# Nanobody substitutions against a DUF3006 domain-containing protein

The target was a DUF3006 domain-containing protein from Bacillota.

Target sequence: MMESAVIDRIVDGRIAVLLVGEKQEQFLFPLEDLPKGAKEGSWLLVRIEEKKLLAAKLDEAKLAEAKKRIEAKLDRLRRRGRD

Starting nanobody, numbered sequentially along the chain: QVQLQESGGGLVQAGGSLRLSCAASGRTFSIGFIGWFRKAPGKEREFVAAIVWSNGQTYYADSVKGRFAFSRDNAKNTVYLQMNSLKPEDTAVYYCVAYLNRRDLRSSDKDNGYWGQGTQVTVSS

Folding the sequences together gives this model.
Amino acid sequence: MMESAVIDRIVDGRIAVLLVGEKQEQFLFPLEDLPKGAKEGSWLLVRIEEKKLLAAKLDEAKLAEAKKRIEAKLDRLRRRGRD
Amino acid sequence: QVQLQESGGGLVQAGGSLRLSCAASGRTFSIGFIGWFRKAPGKEREFVAAIVWSNGQTYYADSVKGRFAFSRDNAKNTVYLQMNSLKPEDTAVYYCVAYLNRRDLRSSDKDNGYWGQGTQVTVSS
């Protein structure tokens, strides 16, 4: 099953350190094996079996959540600026 | 806060083998993973291999895959890098580096890791 993960840091520009699941277990994978656009702080959905990365994709739900928070803040600022 | 001591370097003929050791002391419970880097004269420092402290996952640079292998002695807080089929281009000073878990970092800890002093590996042709 896919688990939630975050990229904690990138070492030497090529090794991604992932914190996976509720226990925040640490794994290392090549940055090149991760979806395009993955960087430090990115949230991913991953499937890991026997310490191997079987699937990885950007966590679209968390990306969408972040966009909604930004839009809500912009809307609040626009309403204040009209008065 | 973490001290590392490398050992096991030396002179070896091409095709030979060496086993490097990296013994950790101090705040070893804070270690997230151990990496090996190497530096040859006139070249930039190169990543070689890493092992995750808690689960033993290993990662190797393409230039050493199939030739280098980690092992670990949990009782001694020591990791080993077995280097087989050595080539002249493997000649370098090898450094082990401990990267702490970010959640365990103190204000005095270095985010770029705790480095050992290095051990020379020389591979003659």

All structures and binding changes described here were computational predictions, not laboratory measurements.

## Step 1: glycine 32 to glutamate, glycine 56 to isoleucine

This pair ranked worse than the starting design, which remained the template. Gly32 in CDR1 had grazed target Gln26, and Gly56 in CDR2 target Lys51. The variant could not be placed reliably, so either new side chain may have been responsible.

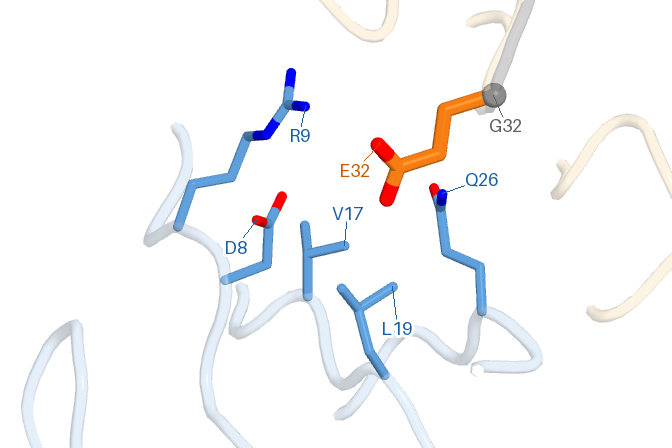
Glycine 32 to glutamate, overlaid on the template pose near target Arg9, Val17 and Gln26, with the old residue gray, the new one orange and the target blue. Throughout, dashed lines are the polar contacts of just the one model drawn; the description keeps to bonds found in a majority of the models.

## Step 2: arginine 103 to threonine

This CDR3 substitution scored far below the template and was dropped. Arg103 had only brushed target Gln24, yet threonine left the binding mode uncertain. So light a contact did not explain the loss, though arginine may have supported the loop's shape.

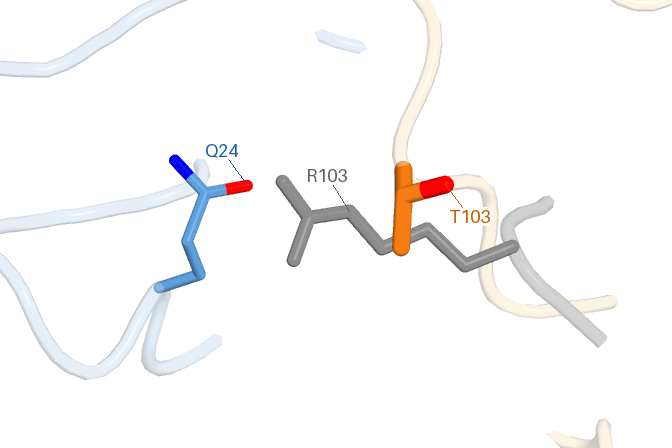
Arginine 103 to threonine, with target Gln24.

## Step 3: asparagine 55 to threonine, arginine 103 to serine

The predicted effect was strongly negative, and neither substitution was kept. Asn55 in CDR2 had hydrogen-bonded to target Glu25, to the backbone of target Gln26 and, through its own backbone, to target Lys51. No dependable complex emerged. Shorter threonine might have disrupted this network, but replacing Arg103 had already been costly by itself.

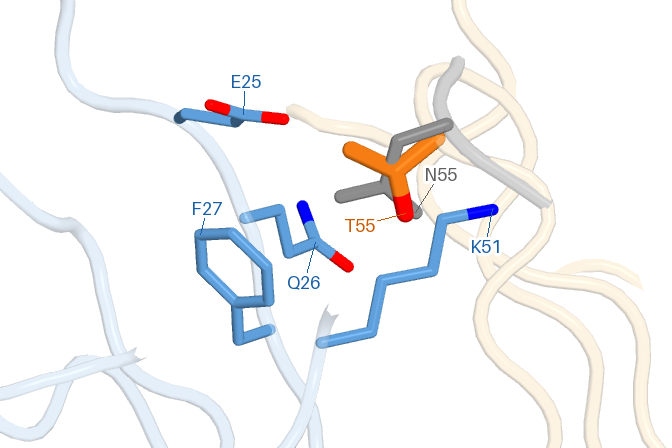
Asparagine 55 to threonine, overlaid on the template pose near target Glu25, Gln26 and Lys51.

## Step 4: glycine 32 to tyrosine, alanine 50 to leucine

These enlargements ranked far worse and were discarded. Gly32 had lain lightly against target Gln26, and Ala50 in CDR2 against target Leu28. The variant had no trustworthy orientation. Crowding was plausible, since both substitutions tried at position 32 added bulk, but neither was tested alone.

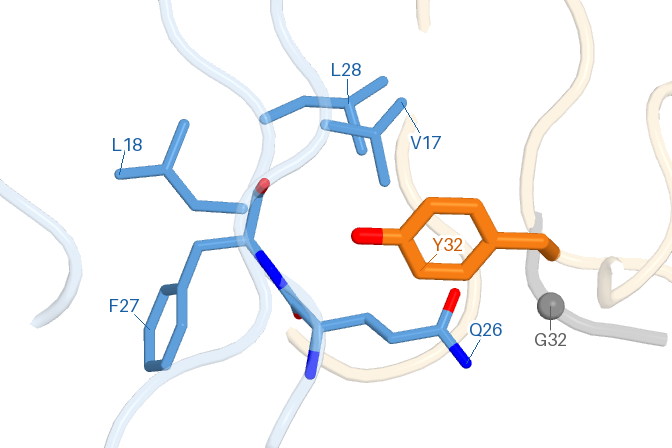
Glycine 32 to tyrosine, with target Val17, Gln26 and Leu28.

## Step 5: asparagine 101 to histidine

With histidine in this CDR3 position, the nanobody was predicted to bind far better and became the template. Asn101 had hydrogen-bonded to target Gln26. His101 instead rested against that residue and hydrogen-bonded to the backbone of target Gln24, suggesting that a flat, polar ring suited the site.

Elsewhere, binder Phe47 gained contact with target Asp12. Binder Arg102 exchanged its packing against target Arg9 for contact with target Leu19, perhaps easing repulsion between the positive charges.

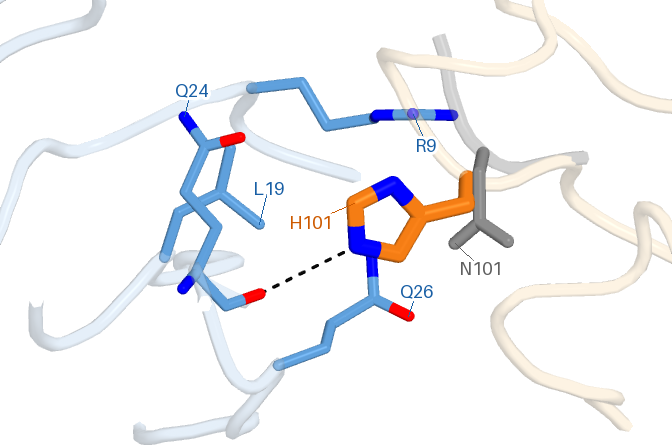
Asparagine 101 to histidine, with target Leu19, Gln24 and Gln26.

## Step 6: tryptophan 53 to leucine, glycine 56 to aspartate

Together these CDR2 substitutions were predicted to destabilize the complex greatly, and the template stood. Trp53 had made no consistent target contact, and Gly56 had only skimmed target Lys51. Those contacts did not explain why the variant lacked a reliable placement.

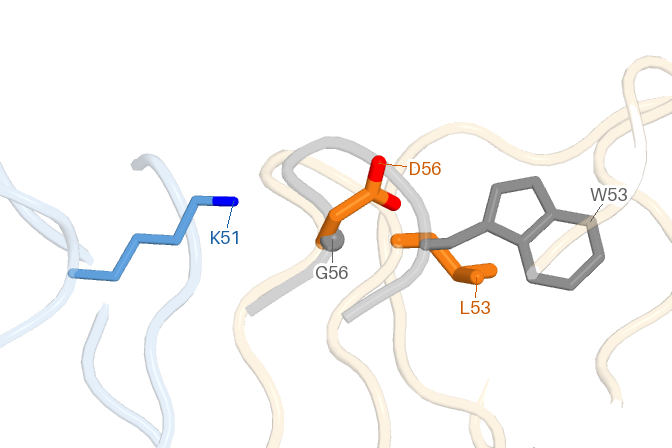
Glycine 56 to aspartate and tryptophan 53 to leucine, overlaid on the template pose near target Lys51.

## Step 7: glycine 56 to aspartate, aspartate 109 to proline

This combination scored above the template and replaced it. Asp56 touched target Lys51 as lightly as glycine had, despite their complementary charges. Position 109 in CDR3 had no lasting target contact before or after, but nearby binder Asp111 gained a salt bridge with target Arg9. Proline may have restrained the loop favorably, although the two contributions could not be separated.

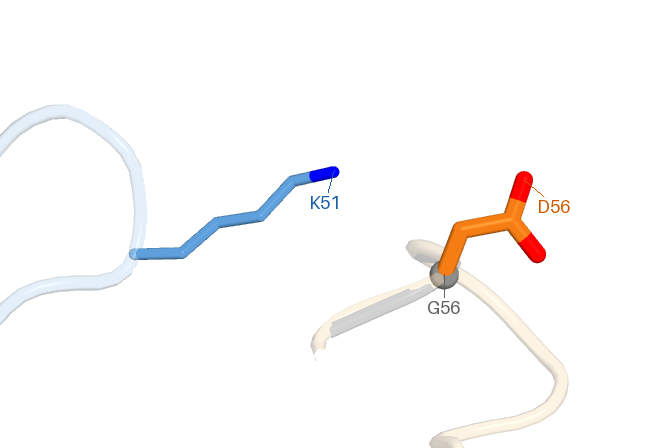
Glycine 56 to aspartate, with target Lys51.

## Step 8: isoleucine 34 to methionine

Methionine at this CDR1 position ranked far worse and was not retained. Ile34 had no regular contact with the target, yet the variant's docking was uncertain. This position usually faces the nanobody core, so a longer, unbranched side chain may have disturbed the support beneath the loops.

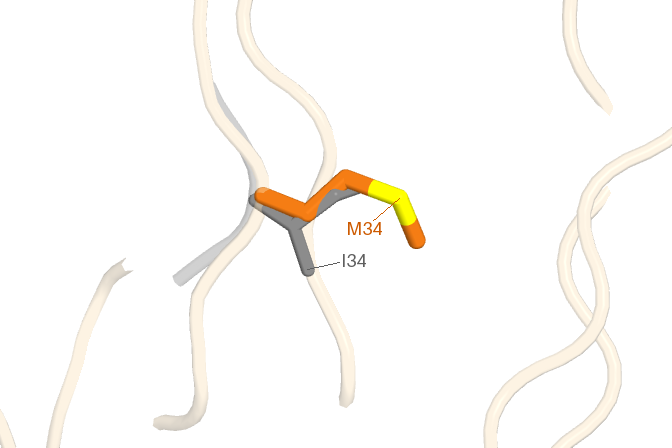
Isoleucine 34 to methionine, overlaid on the template pose, with no target residue close enough to draw.

## Step 9: isoleucine 34 to methionine, serine 108 to glycine

The pair fell far below the template, which stayed in place. Neither Ile34 nor Ser108 in CDR3 had consistently engaged the target, and no credible complex was obtained. Methionine alone had done similar damage, leaving glycine's own effect unknown.

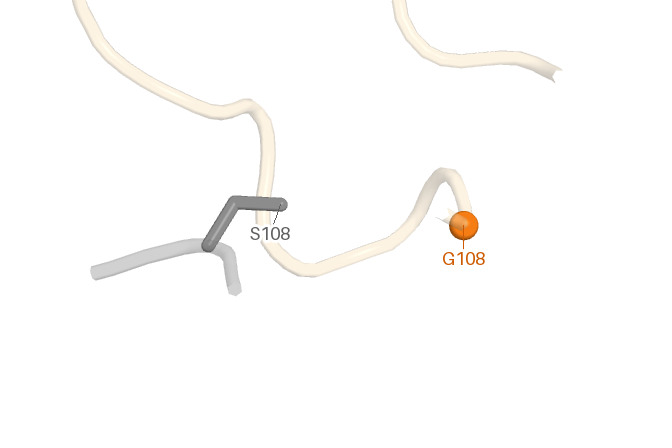
Serine 108 to glycine, overlaid on the template pose, with no target residue close enough to draw.

## Step 10: phenylalanine 33 to leucine

Leucine here in CDR1 was predicted to bind far worse, so phenylalanine stayed. Both side chains lay against target Val17 and Leu28, but the smaller leucine probably covered this hydrophobic patch less well.

Other contacts shifted too. Binder Tyr59 lost target Phe29, and binder Arg102 lost target Leu19. New contacts from binder Phe37 to target Val11 and from binder Arg102 to the backbone of target Asp8 did not compensate.

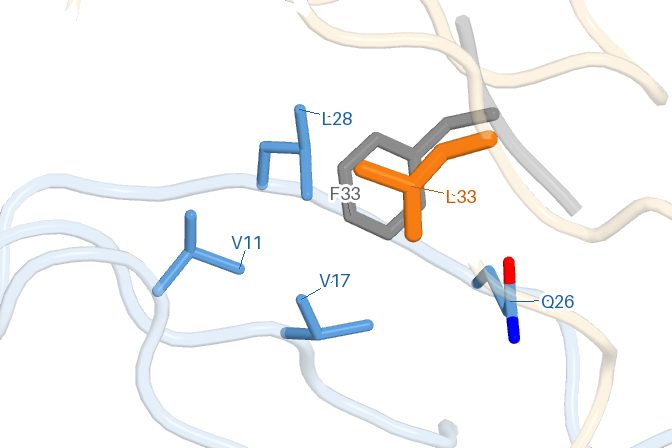
Phenylalanine 33 to leucine, with target Val11, Val17 and Leu28.

## Step 11: phenylalanine 33 to histidine, tyrosine 59 to phenylalanine

The predicted effect of this pair was negative, and it was set aside. His33 kept contact with target Leu28 and hydrogen-bonded to target Gln26, but lost target Val17. Binder His101 gained contact with target Leu19. In CDR2, Phe59 preserved tyrosine's contacts with target Ile15, Leu28, Phe29 and Pro30. Poorer hydrophobic coverage at position 33 was thus the likelier cause, though the missing hydroxyl could have mattered.

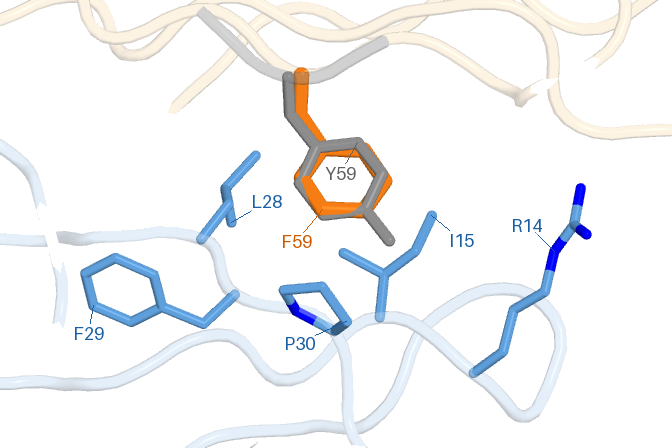
Tyrosine 59 to phenylalanine, with target Ile15, Leu28, Phe29 and Pro30.

## Step 12: leucine 105 to serine

Serine at this CDR3 site ranked far worse and was rejected. Leu105 had grazed target Arg9, whereas Ser105 made no persistent contact. Binder Asp111 lost its salt bridge to target Arg9, while binder Arg102 gained a hydrogen bond to the backbone of target Asp8. Hydrophobic bulk at position 105 may have helped organize the loop.

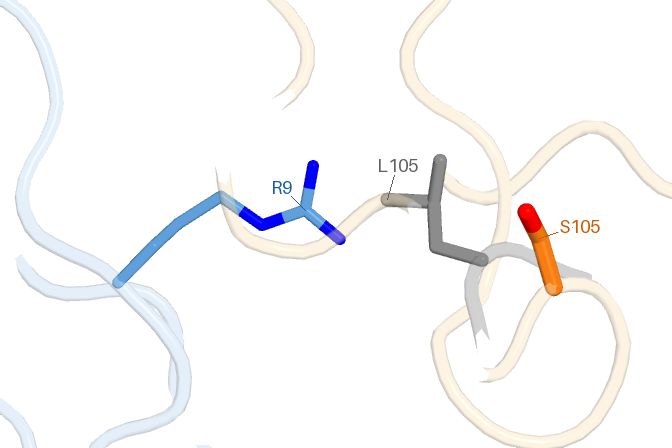
Leucine 105 to serine, with target Arg9.

## Step 13: tyrosine 99 to leucine, leucine 100 to tyrosine

This CDR3 swap was predicted to destabilize the complex severely and was not carried forward. Tyr99 had rested on target Val11, and the backbone of Leu100 had hydrogen-bonded to target Arg9. The variant's position on the target was unresolved. Either removing one ring or adding the other could have upset this stretch.

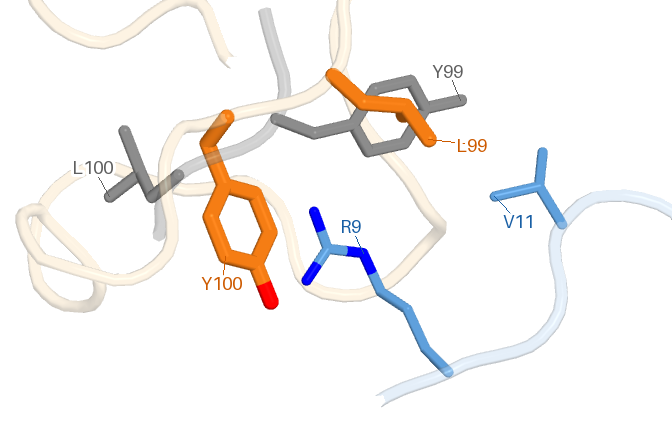
Tyrosine 99 to leucine and leucine 100 to tyrosine, with target Arg9 and Val11.

## Step 14: phenylalanine 29 to serine, tryptophan 53 to leucine

These substitutions in CDR1 and CDR2 ranked better and entered the template. Neither position held a consistent target contact before or after, suggesting an indirect effect. Binder Phe33 gained contact with target Gln26 as binder His101 lost it. Binder Arg102 left target Leu19 and hydrogen-bonded to the backbone of target Asp8, a shift also seen in step 10 and so insufficient to explain the gain.

Leu53 and Asp56, unfavorable together in step 6, now coexisted alongside Ser29 and Pro109. Their effect evidently depended on the surrounding sequence.

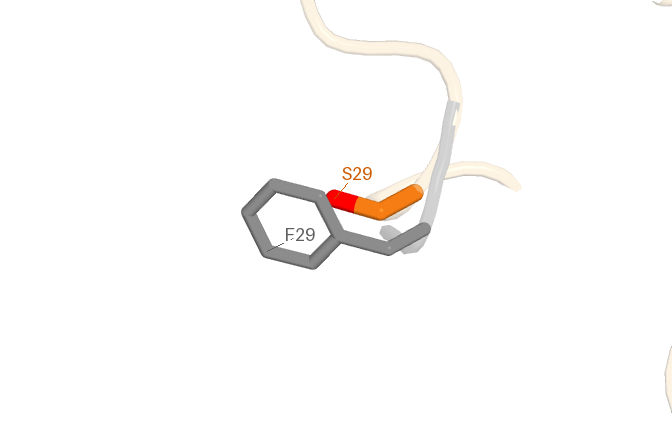
Phenylalanine 29 to serine, with no target residue close enough to draw.

## Step 15: leucine 105 to phenylalanine, aspartate 111 to threonine

This CDR3 pair scored about level with the template, which was retained. Leu105 had only brushed target Arg9, and Asp111 no longer held it consistently. Both Phe105 and Thr111 settled against that arginine without a net benefit. The result fitted a preference for hydrophobic bulk at position 105 and suggested that Asp111 was replaceable in this context.

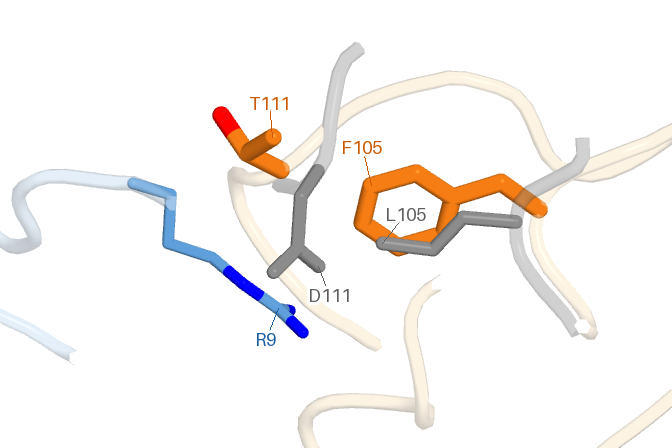
Leucine 105 to phenylalanine and aspartate 111 to threonine, with target Arg9.

## Step 16: valine 52 to proline, tyrosine 99 to aspartate

The variant was predicted to bind far worse, leaving the template unchanged. Val52 in CDR2 had sat against target Gln26 and Leu28, and Tyr99 against target Val11. No convincing arrangement was found. Proline may have distorted the backbone, while aspartate would suit a hydrophobic contact poorly. Both variants lacking Tyr99 fared badly, but each carried another substitution.

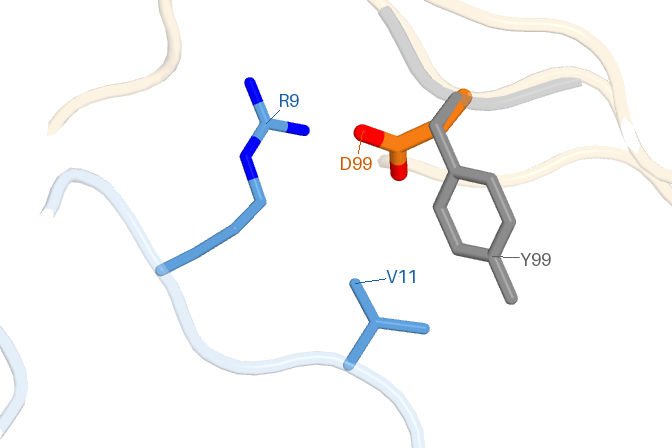
Tyrosine 99 to aspartate, overlaid on the template pose near target Arg9 and Val11.

## The final design

The best design came from step 14. It carried Ser29, Leu53, Asp56, His101 and Pro109, ranked far better than the start, and had a confidently predicted interface.

Final sequence: QVQLQESGGGLVQAGGSLRLSCAASGRTSSIGFIGWFRKAPGKEREFVAAIVLSNDQTYYADSVKGRFAFSRDNAKNTVYLQMNSLKPEDTAVYYCVAYLHRRDLRSSPKDNGYWGQGTQVTVSS

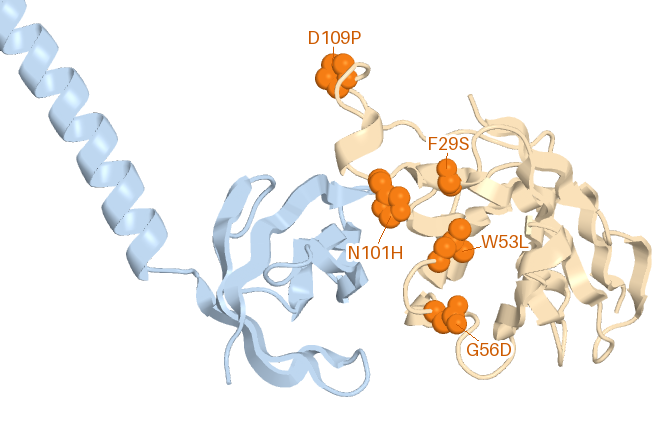
The final complex, with the target pale blue, the nanobody pale orange and the substituted side chains as orange spheres.

## What the predictions favored against this target

The predictions favored hydrophobic coverage of the target's strands. Binder Phe33 covered target Val17, Gln26 and Leu28, and outperformed leucine in a direct comparison. Binder Val52 also met target Gln26 and Leu28, Tyr99 met target Val11, and the ring of Tyr59 spanned target Ile15 and Leu28 through Pro30. Framework Phe37 and Phe47 added contacts with target Asp12 and Ile15, respectively.

Polar side chains and backbone bonds completed the modelled interface. Binder Asn55 bonded to target Glu25, Gln26 and Lys51, Gln57 to the backbone of target Leu28 and Lys51, and the Leu100 backbone to target Arg9. Binder Arg102 formed a salt bridge with target Asp8, though it remained near the like-charged target Arg9. Histidine at binder position 101 gave the clearest single gain, even though its direct contacts did not persist in the final model.

The predictions also favored keeping binder Ile34, Arg103 and a large hydrophobic residue at 105, despite their sparse target contacts. They argued against a smaller or more polar side chain at binder position 33 and, less certainly because those substitutions came in pairs, against adding bulk at 32 or removing the ring at 99.